The target is a DUF1273 domain-containing protein from Oscillospiraceae: MRHKTCCFTGHRSLDGADLEFLGEAVFDEVSLLYRFGFDTFLAGGALGFDTLAAREILRMKLLPDFSGLKLVLVLPYLGQESRWDPADRAMYDYIKRRADEVIYTGDVYAEGLLLRRDRYMVDHSAHCIAYLEQGRSRGGTLYTVRYARKNGVSVTNLWNGKD

The starting binder is a 122-residue nanobody: EVQLLESGGGEVQPGGSLRLSCAASGFTLSSYAMSWYRQAPGKQREWVSTIFRSGLTRYAESVKGRFTISRDNAKNTLYLQMSSLRAEDTAVYYCAKLNPYRRSREEGVDSWGQGTLVTVKP

The two are predicted to dock like this:
């Protein structure tokens, strides 16, 4: 059900981020949403924030109070990870094996499939948890956050930068 | 110190309306998820509604379509507009500040108000 579903969007690079703080922020936000009826979380399978958030959902599912959480991977095409270094591919495969569902919104690479995947996630969600650097003037994460807001999907941005 | 002061309770006939207020001090209300809870005599305290920092709102099924949570950030005040009131809505209503921090917290509620009584007469 859309009203129980939240999607993640965020930067592929977490350079300069306090990763412990960000993981805790994801935990806290997911916990609040779960307490109030959200049980399904969509992640795009990209490096960076997508991976961090997906891992946090998997960790939370091991806790008794959060065993009802579901992780759905929404992937843009087959083999997006084929050129990633081995550790990143291993993490991607680990997350895929443990997700409750894996959805492909495309089959082979084509321009625009990443944004199509992002729109699919927002279209199936009532809320979006974002990691979007303030002042950012372009990029897929900014696009997705703007798309969410334009389409009545509320957004919590976990960025707490100094800028 | 954090304080939450509820007001606006009272007696009302079935089908009537009331607006509850929760004046917050000691913190910025819009920086936290805020909730209303209620407790009828002899029953457990139950969740009514939440407004998140983002403006997202959620409602218990029993009040959906009849109650509206909102906030006025300039007045640092949370509201609950109640309409189409029923006998089962009779309860003490509590304002709650939710904790955005780590799971080291025991309940996930940082602070409770003292409550305001709503009585829906037969």
């Amino acid at each position: 059900m859309r009203h129980k579903t939240c999607c993640f969007t965020g930067h592929r690079s977490l350079d300069g981020a306090d990763l412990e703080f960000l993981g805790e922020a994801v935990f806290d936000e997911v916990s609040l949403l779960y307490r109030f009826g959200f049980d399904t979380f969509l992640a795009g399978g990209a490096l960076g924030f997508d991976t961090l958030a997906a891992r946090e959902i998997l960790r939370m599912k091991l806790l008794p109070d959060f065993s009802g959480l579901k992780l759905v991977l929404v992937l843009p095409y087959l083999g997006q990870e084929s050129r990633w270094d081995p550790a990143d591919r291993a993490m991607y495969d680990y997350i895929k094996r443990r997700a409750d569902e894996v959805i492909y919104t495309g089959d082979v690479y084509a321009e625009g499939l990443l944004l199509r995947r992002d729109r699919y996630m927002v279209d199936h969600s009532a809320h979006c948890i974002a990691y979007l650097e303030q002042g950012r003037s372009r990029g897929g994460t900014l696009y997705t956050v703007r798309y969410a807001r334009k389409n009545g999907v509320s957004v919590t941005n976990l960025w707490n930068g100094k800028d | 110190e954090v304080q939450l002061l509820e007001s606006g309770g009272g007696e009302v006939q079935p089908g009537g309306s009331l607006r509850l207020s929760c004046a917050a001090s000691g913190f910025t209300l819009s920086s936290y998820a805020m909730s209303w809870y209620r407790q009828a005599p002899g029953k457990q305290r139950e969740w009514v509604s939440t407004i998140f920092r983002s403006g997202l709102t959620r409602y218990a099924e029993s009040v959906k379509g009849r109650f509206t949570i909102s906030r006025d950030n300039a007045k640092n005040t949370l509201y609950l507009q109640m309409s189409s009131l029923r006998a089962e809505d009779t309860a003490v209503y509590y304002c709650a500040k939710l904790n955005p921090y780590r799971r080291s917290r025991e309940e996930g509620v940082d602070s409770w108000g003292q409550g305001t009584l709503v009585t829906v007469k037969p």

The site centres on a target helix bearing Leu32, Leu33 and Phe36, with Phe38 on the adjoining loop. Charged Asp28, Glu29 and Arg35 border this hydrophobic patch, as do strands carrying His127 and Ser154 to Thr156. Numbering is sequential along each chain and follows no antibody scheme.

All structures and binding outcomes here are predictions, with no experimental measurements behind them. Each trial mutates the reference, the best binder so far, which is initially the starting nanobody.

## Trial 1: Positions 50 and 54

Problem: Will Thr50→Trp + Ser54→Leu let the binder engage the target more strongly?

Solution: No, less strongly, by prediction. In the reference's CDR2, Thr50 rests against target Phe36, while Ser54 grazes the target's strands. Both replacements are bulkier and may crowd the interface, but the variant has no reliable pose to confirm this.

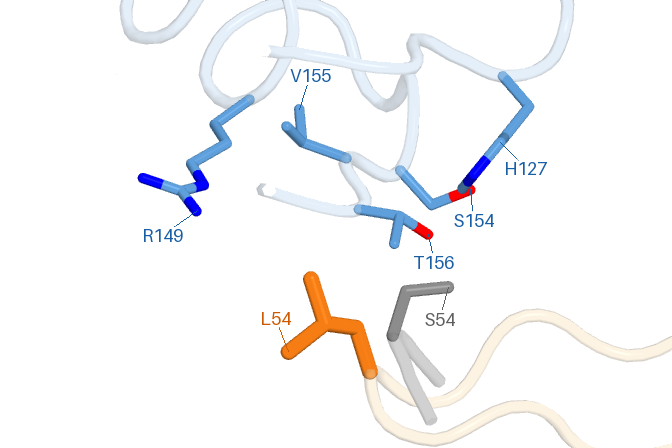
Ser54→Leu overlaid on the reference pose, with the old side chain gray, the new one orange, and target residues including His127 and Thr156 blue. Dashes in these pictures mark polar contacts in a single prediction; the discussion ignores those that don't recur across predictions.

## Trial 2: Positions 58 and 98

Problem: After Arg58→Glu + Leu98→Gly, does binding go down?

Solution: Yes, predicted binding goes down. Binder Arg58 lies against target Phe38 and hydrogen-bonds to the backbone of target His3, while Leu98 in CDR3 touches target Phe36. The new contacts are uncertain, but glycine may leave Phe36 less covered, and glutamate offers Phe38 little nonpolar surface.

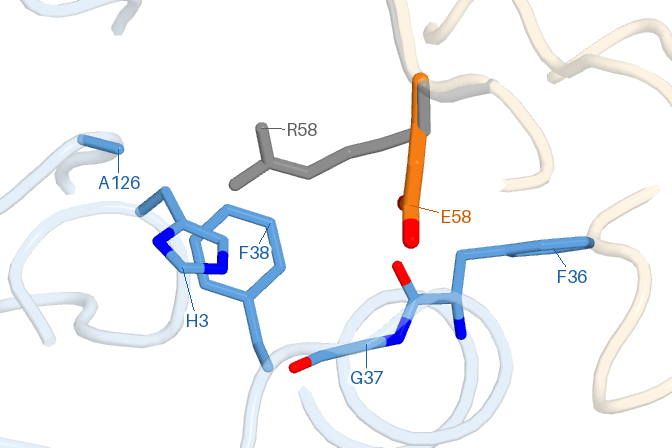
Arg58→Glu overlaid on the reference pose, near target His3, Phe36 and Phe38.

## Trial 3: Positions 53 and 98

Problem: Would you expect Arg53→Ser + Leu98→Gly to help this binder engage the target?

Solution: No, it is expected to hinder engagement. Arg53 in CDR2 only brushes target Glu29, Thr156 and Leu158. Losing the side chain at 98, beside target Phe36, therefore seems the likelier cost, although neither mutation is tested alone.

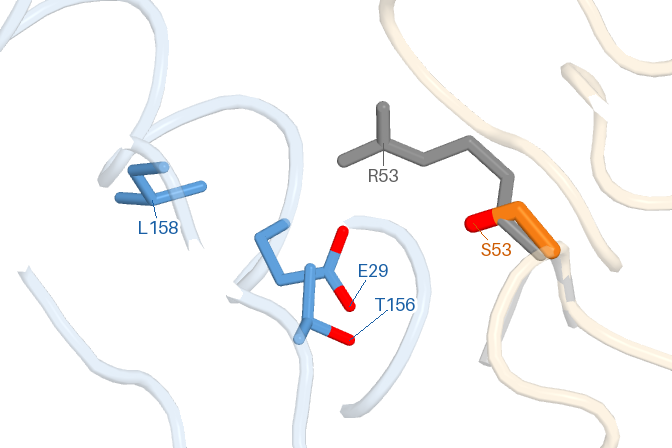
Arg53→Ser overlaid on the reference pose, near target Glu29, Thr156 and Leu158.

## Trial 4: Positions 50 and 54

Problem: Would Thr50→Asn + Ser54→Asp be a step backward?

Solution: Yes, modelled binding worsens. Asparagine lacks the methyl group that threonine can offer target Phe36, and aspartate brings a charge toward the target's strands. Both could be costly to strip of water, though their placement is unresolved.

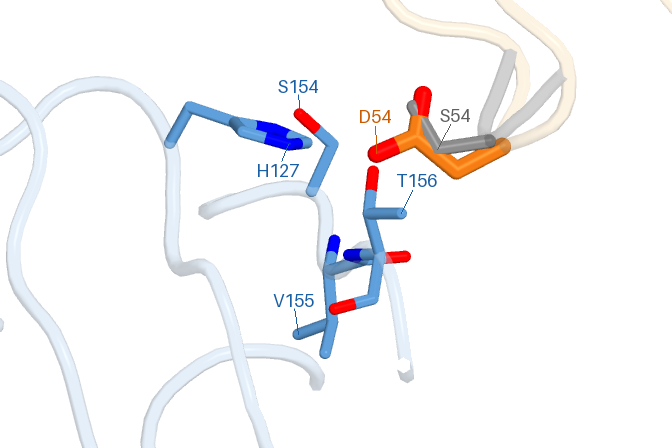
Ser54→Asp overlaid on the reference pose, near target His127, Ser154 and Thr156.

## Trial 5: Positions 53 and 102

Problem: In which direction does Arg53→Ser + Arg102→Lys shift affinity?

Solution: Downward; predicted affinity drops. Arg102 in CDR3 forms a salt bridge with target Glu24 and a backbone hydrogen bond to target Asp28. Lysine could in principle keep both, and binder Arg53 is peripheral, so the contacts do not readily explain the loss.

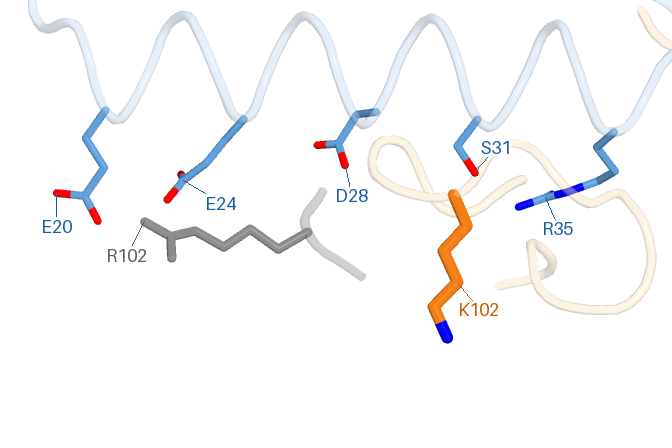
Arg102→Lys overlaid on the reference pose, near target Glu24 and Asp28.

## Trial 6: Positions 54 and 102

Problem: Suppose Ser54→Trp + Arg102→Lys is introduced. What happens to binding?

Solution: It is predicted to weaken. Tryptophan may not fit where serine skims target His127 and Thr156, and lysine may reach target Glu24 less well than arginine. With no dependable pose, both ideas remain conjecture.

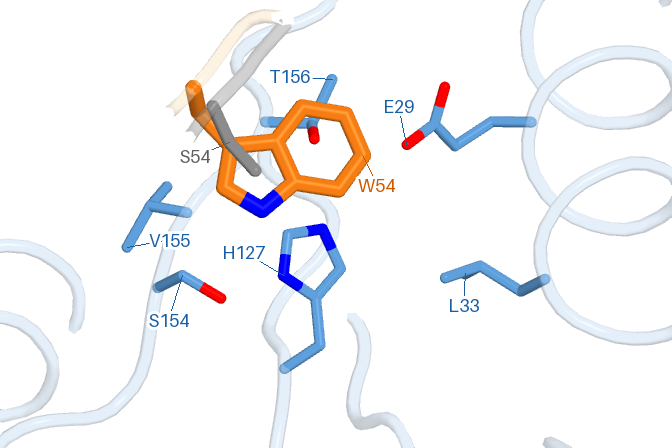
Ser54→Trp overlaid on the reference pose, near target Leu33, His127 and Thr156.

## Trial 7: Positions 58 and 98

Problem: Will Arg58→Ala + Leu98→Glu give the binder a firmer hold?

Solution: No, the computed hold is weaker. Alanine is probably too short to cover target Phe38 as arginine does. Glutamate puts a charge where leucine meets target Phe36, which may be unfavorable even with target Arg35 nearby.

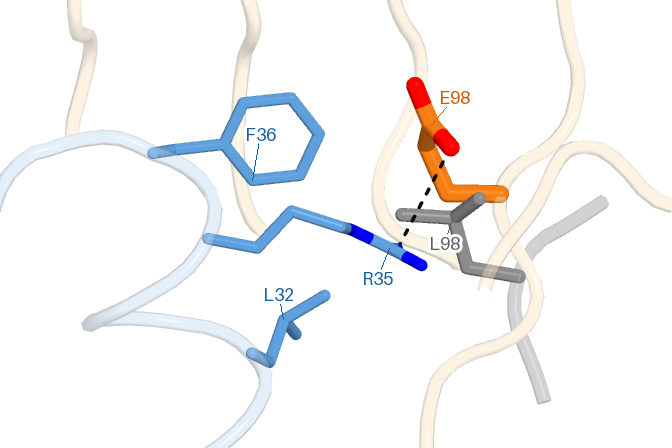
Leu98→Glu with target Leu32, Arg35 and Phe36.

## Trial 8: Positions 98 and 107

Problem: Does binding fall after Leu98→Gly + Glu107→Asp?

Solution: Yes, it falls in the prediction. Glu107 in CDR3 hardly reaches target Arg35, and aspartate keeps its charge. Glycine at 98 has now fared worse with three different partners, suggesting that a side chain is useful beside target Phe36.

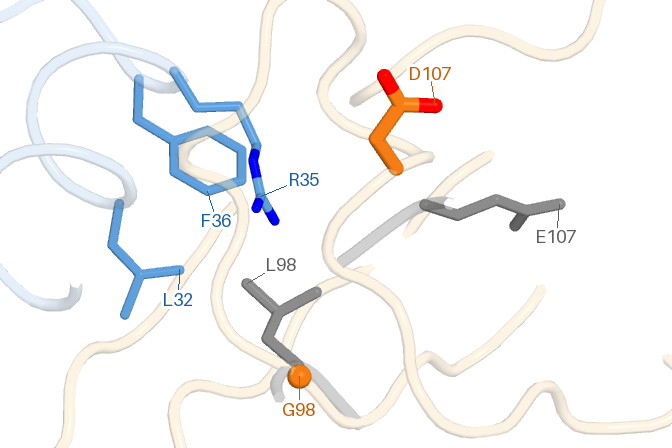
Leu98→Gly + Glu107→Asp overlaid on the reference pose, near target Leu32, Arg35 and Phe36.

## Trial 9: Positions 54 and 108

Problem: Should we expect Ser54→Tyr + Gly108→Arg to help?

Solution: No, it hinders modelled engagement. Gly108 makes a backbone hydrogen bond to target Arg35, and arginine could restrict the CDR3 shape that permits it. Tyrosine also adds bulk beside the target's strands, but the variant cannot be placed well enough to check either idea.

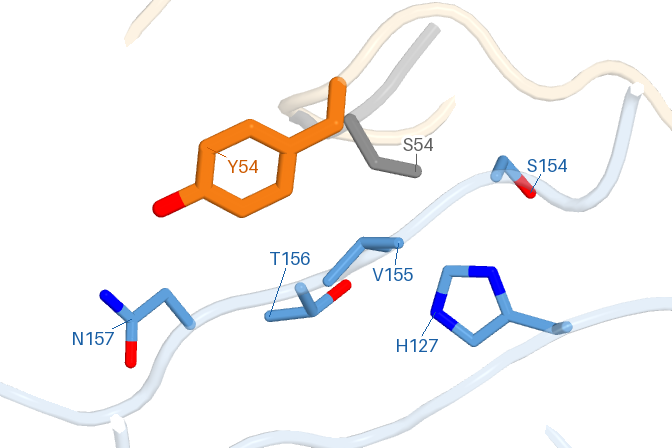
Ser54→Tyr overlaid on the reference pose, near target His127 and Ser154 to Asn157.

## Trial 10: Positions 52 and 102

Problem: Would Phe52→Tyr + Arg102→Met set this binder back?

Solution: Yes, predicted binding worsens. Phe52 in CDR2 nestles among target Leu32, Leu33 and Phe36, where an added hydroxyl may find no partner. Methionine, being uncharged, cannot keep the salt bridge to target Glu24. Either change could be responsible.

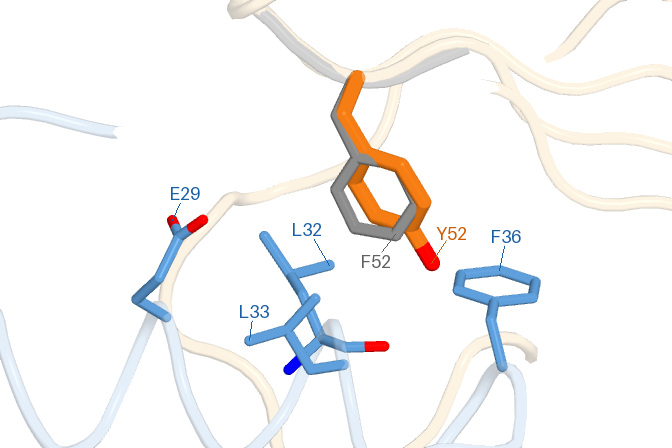
Phe52→Tyr overlaid on the reference pose, near target Leu32, Leu33 and Phe36.

## Trial 11: Positions 53 and 56

Problem: Which way does Arg53→Phe + Leu56→Asn move affinity?

Solution: Downward, according to the prediction. Leu56 in CDR2 leans on target Phe38 and His127, and polar asparagine probably suits those rings less well. Phenylalanine at 53 also removes a positive charge near target Glu29.

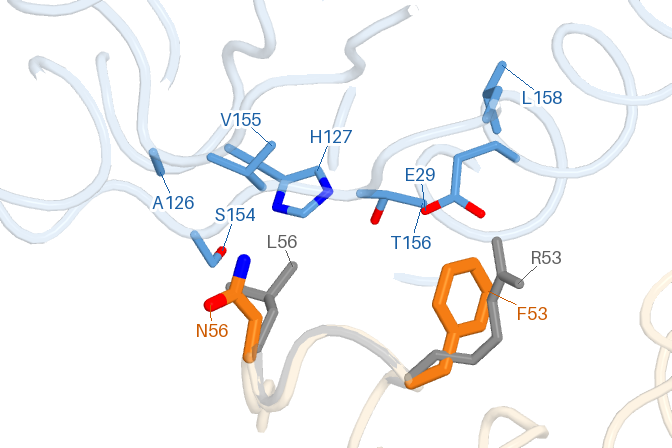
Arg53→Phe + Leu56→Asn overlaid on the reference pose, near target Glu29, His127 and Thr156.

## Trial 12: Positions 35 and 101

Problem: Suppose the binder takes on Ser35→Ile + Tyr101→Asn. How does binding respond?

Solution: It is expected to weaken. Ser35 in CDR1 makes only glancing contact with target Phe36, as Tyr101 in CDR3 does with target Asp28. Such faint contacts leave the result unexplained.

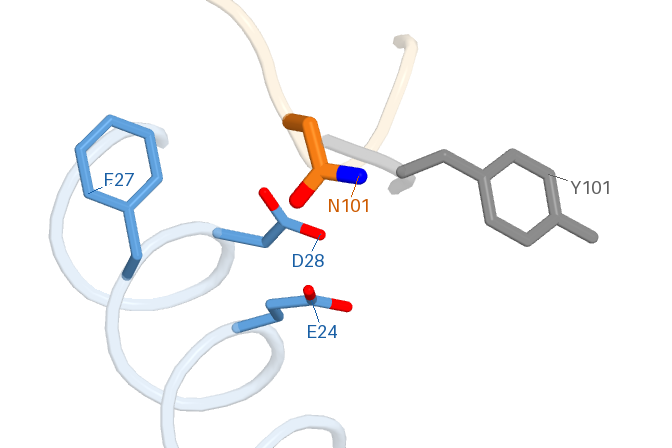
Tyr101→Asn overlaid on the reference pose, near target Glu24, Phe27 and Asp28.

## Trial 13: Positions 54 and 58

Problem: Will Ser54→Asn + Arg58→Leu strengthen engagement?

Solution: No, predicted engagement is weaker, and the starting nanobody remains the reference. Leucine cannot make arginine's hydrogen bond to target His3, though it could suit target Phe38. Every replacement for binder Ser54 so far is larger and belongs to a weaker variant, hinting at limited room, but the pose here is uncertain.

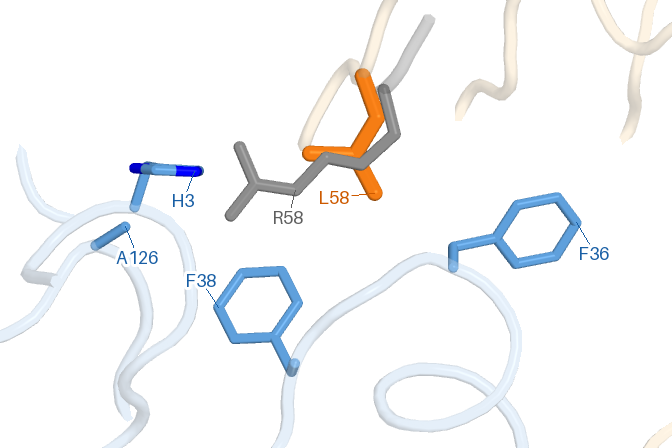
Arg58→Leu with target His3, Phe36, Phe38 and Ala126.

## Trial 14: Positions 58 and 98

Problem: After Arg58→Leu + Leu98→Asn, does binding go down?

Solution: No, predicted binding instead rises by a large margin, and both mutations enter the reference. Binder Leu58 gives up the hydrogen bond to target His3 but now touches target Phe36 as well as Phe38. Binder Asn98 stays against Phe36 and adds a hydrogen bond to target Arg35.

Leucine plausibly covers the aromatic pair better, while a neutral amide suits the patch's polar border. Yet Arg58→Leu also appears in the weaker variant of trial 13, so the accompanying mutation matters, and neither change earns the credit alone.

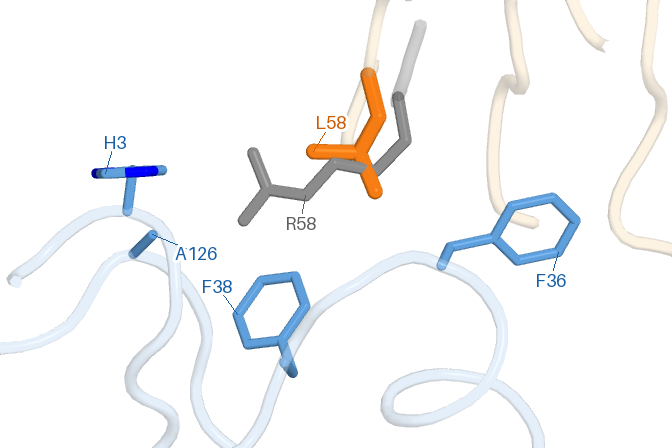
Arg58→Leu beside target His3, Phe36, Phe38 and Ala126.

## Trial 15: Positions 50 and 101

Problem: Would you expect Thr50→Pro + Tyr101→Arg to help the new reference?

Solution: Yes, it is predicted to help, and both mutations are kept. Binder Pro50 preserves the contact with target Phe36. Where tyrosine scarcely reaches target Asp28, Arg101 lies against it and forms a salt bridge.

Neighboring contacts shift too: binder Pro100 now meets Asp28, Asn98 meets target Leu32, and binder Asn98 and Gly108 lose their hydrogen bonds to target Arg35. The new charge pair and packing may outweigh those losses, though the two mutations' contributions cannot be separated.

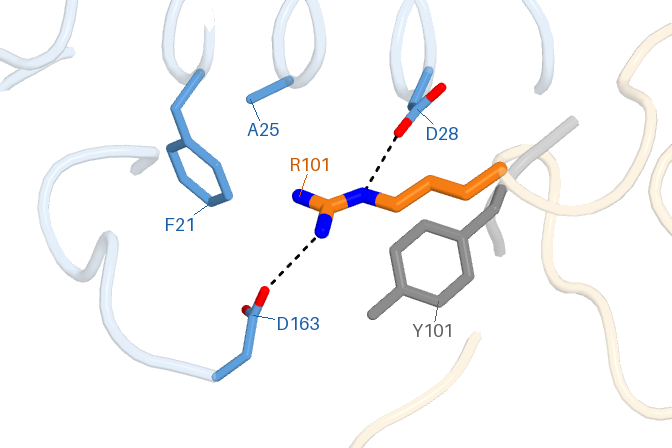
Tyr101→Arg with target Phe21, Ala25, Asp28 and Asp163.

## The resulting design

The best design carries Thr50→Pro + Arg58→Leu + Leu98→Asn + Tyr101→Arg: EVQLLESGGGEVQPGGSLRLSCAASGFTLSSYAMSWYRQAPGKQREWVSPIFRSGLTLYAESVKGRFTISRDNAKNTLYLQMSSLRAEDTAVYYCAKNNPRRRSREEGVDSWGQGTLVTVKP

Its predicted binding is far better than the starting nanobody's, and its interface is modelled with moderate confidence.

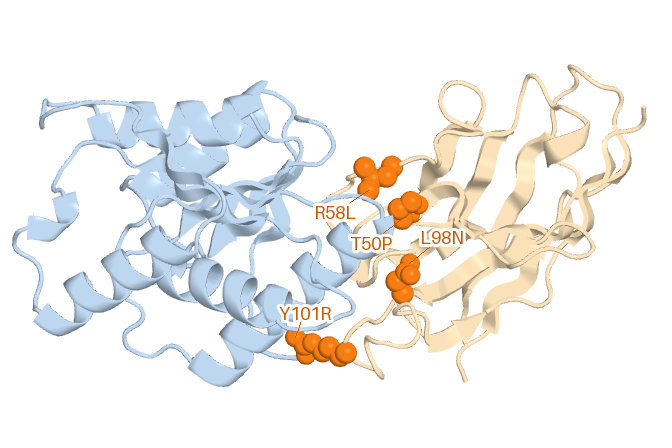
The final complex, with the target pale blue, the binder pale orange and the side chains that differ from the start as orange spheres.

## What this target wants

The predictions favor nonpolar cover for the central patch. Binder Trp47 and Pro50 meet target Phe36, Phe52 spans target Leu32, Leu33 and Phe36, and leucines at 56 and 58 cover target Phe38. At the border, they favor arginine at binder 101 facing target Asp28, with Pro100 alongside, a neutral asparagine at 98 near target Leu32, and a small serine at 54 against target Thr156. Particular hydrogen bonds seem negotiable, since those to target His3 and Arg35 disappear as the design improves.

The predictions lean against larger residues at binder 54, glycine or glutamate at 98, alanine or glutamate at 58, tryptophan or asparagine at 50, and added polarity at 52 or 56. These cautions are tentative, because each comes from paired mutations in variants whose poses are unreliable.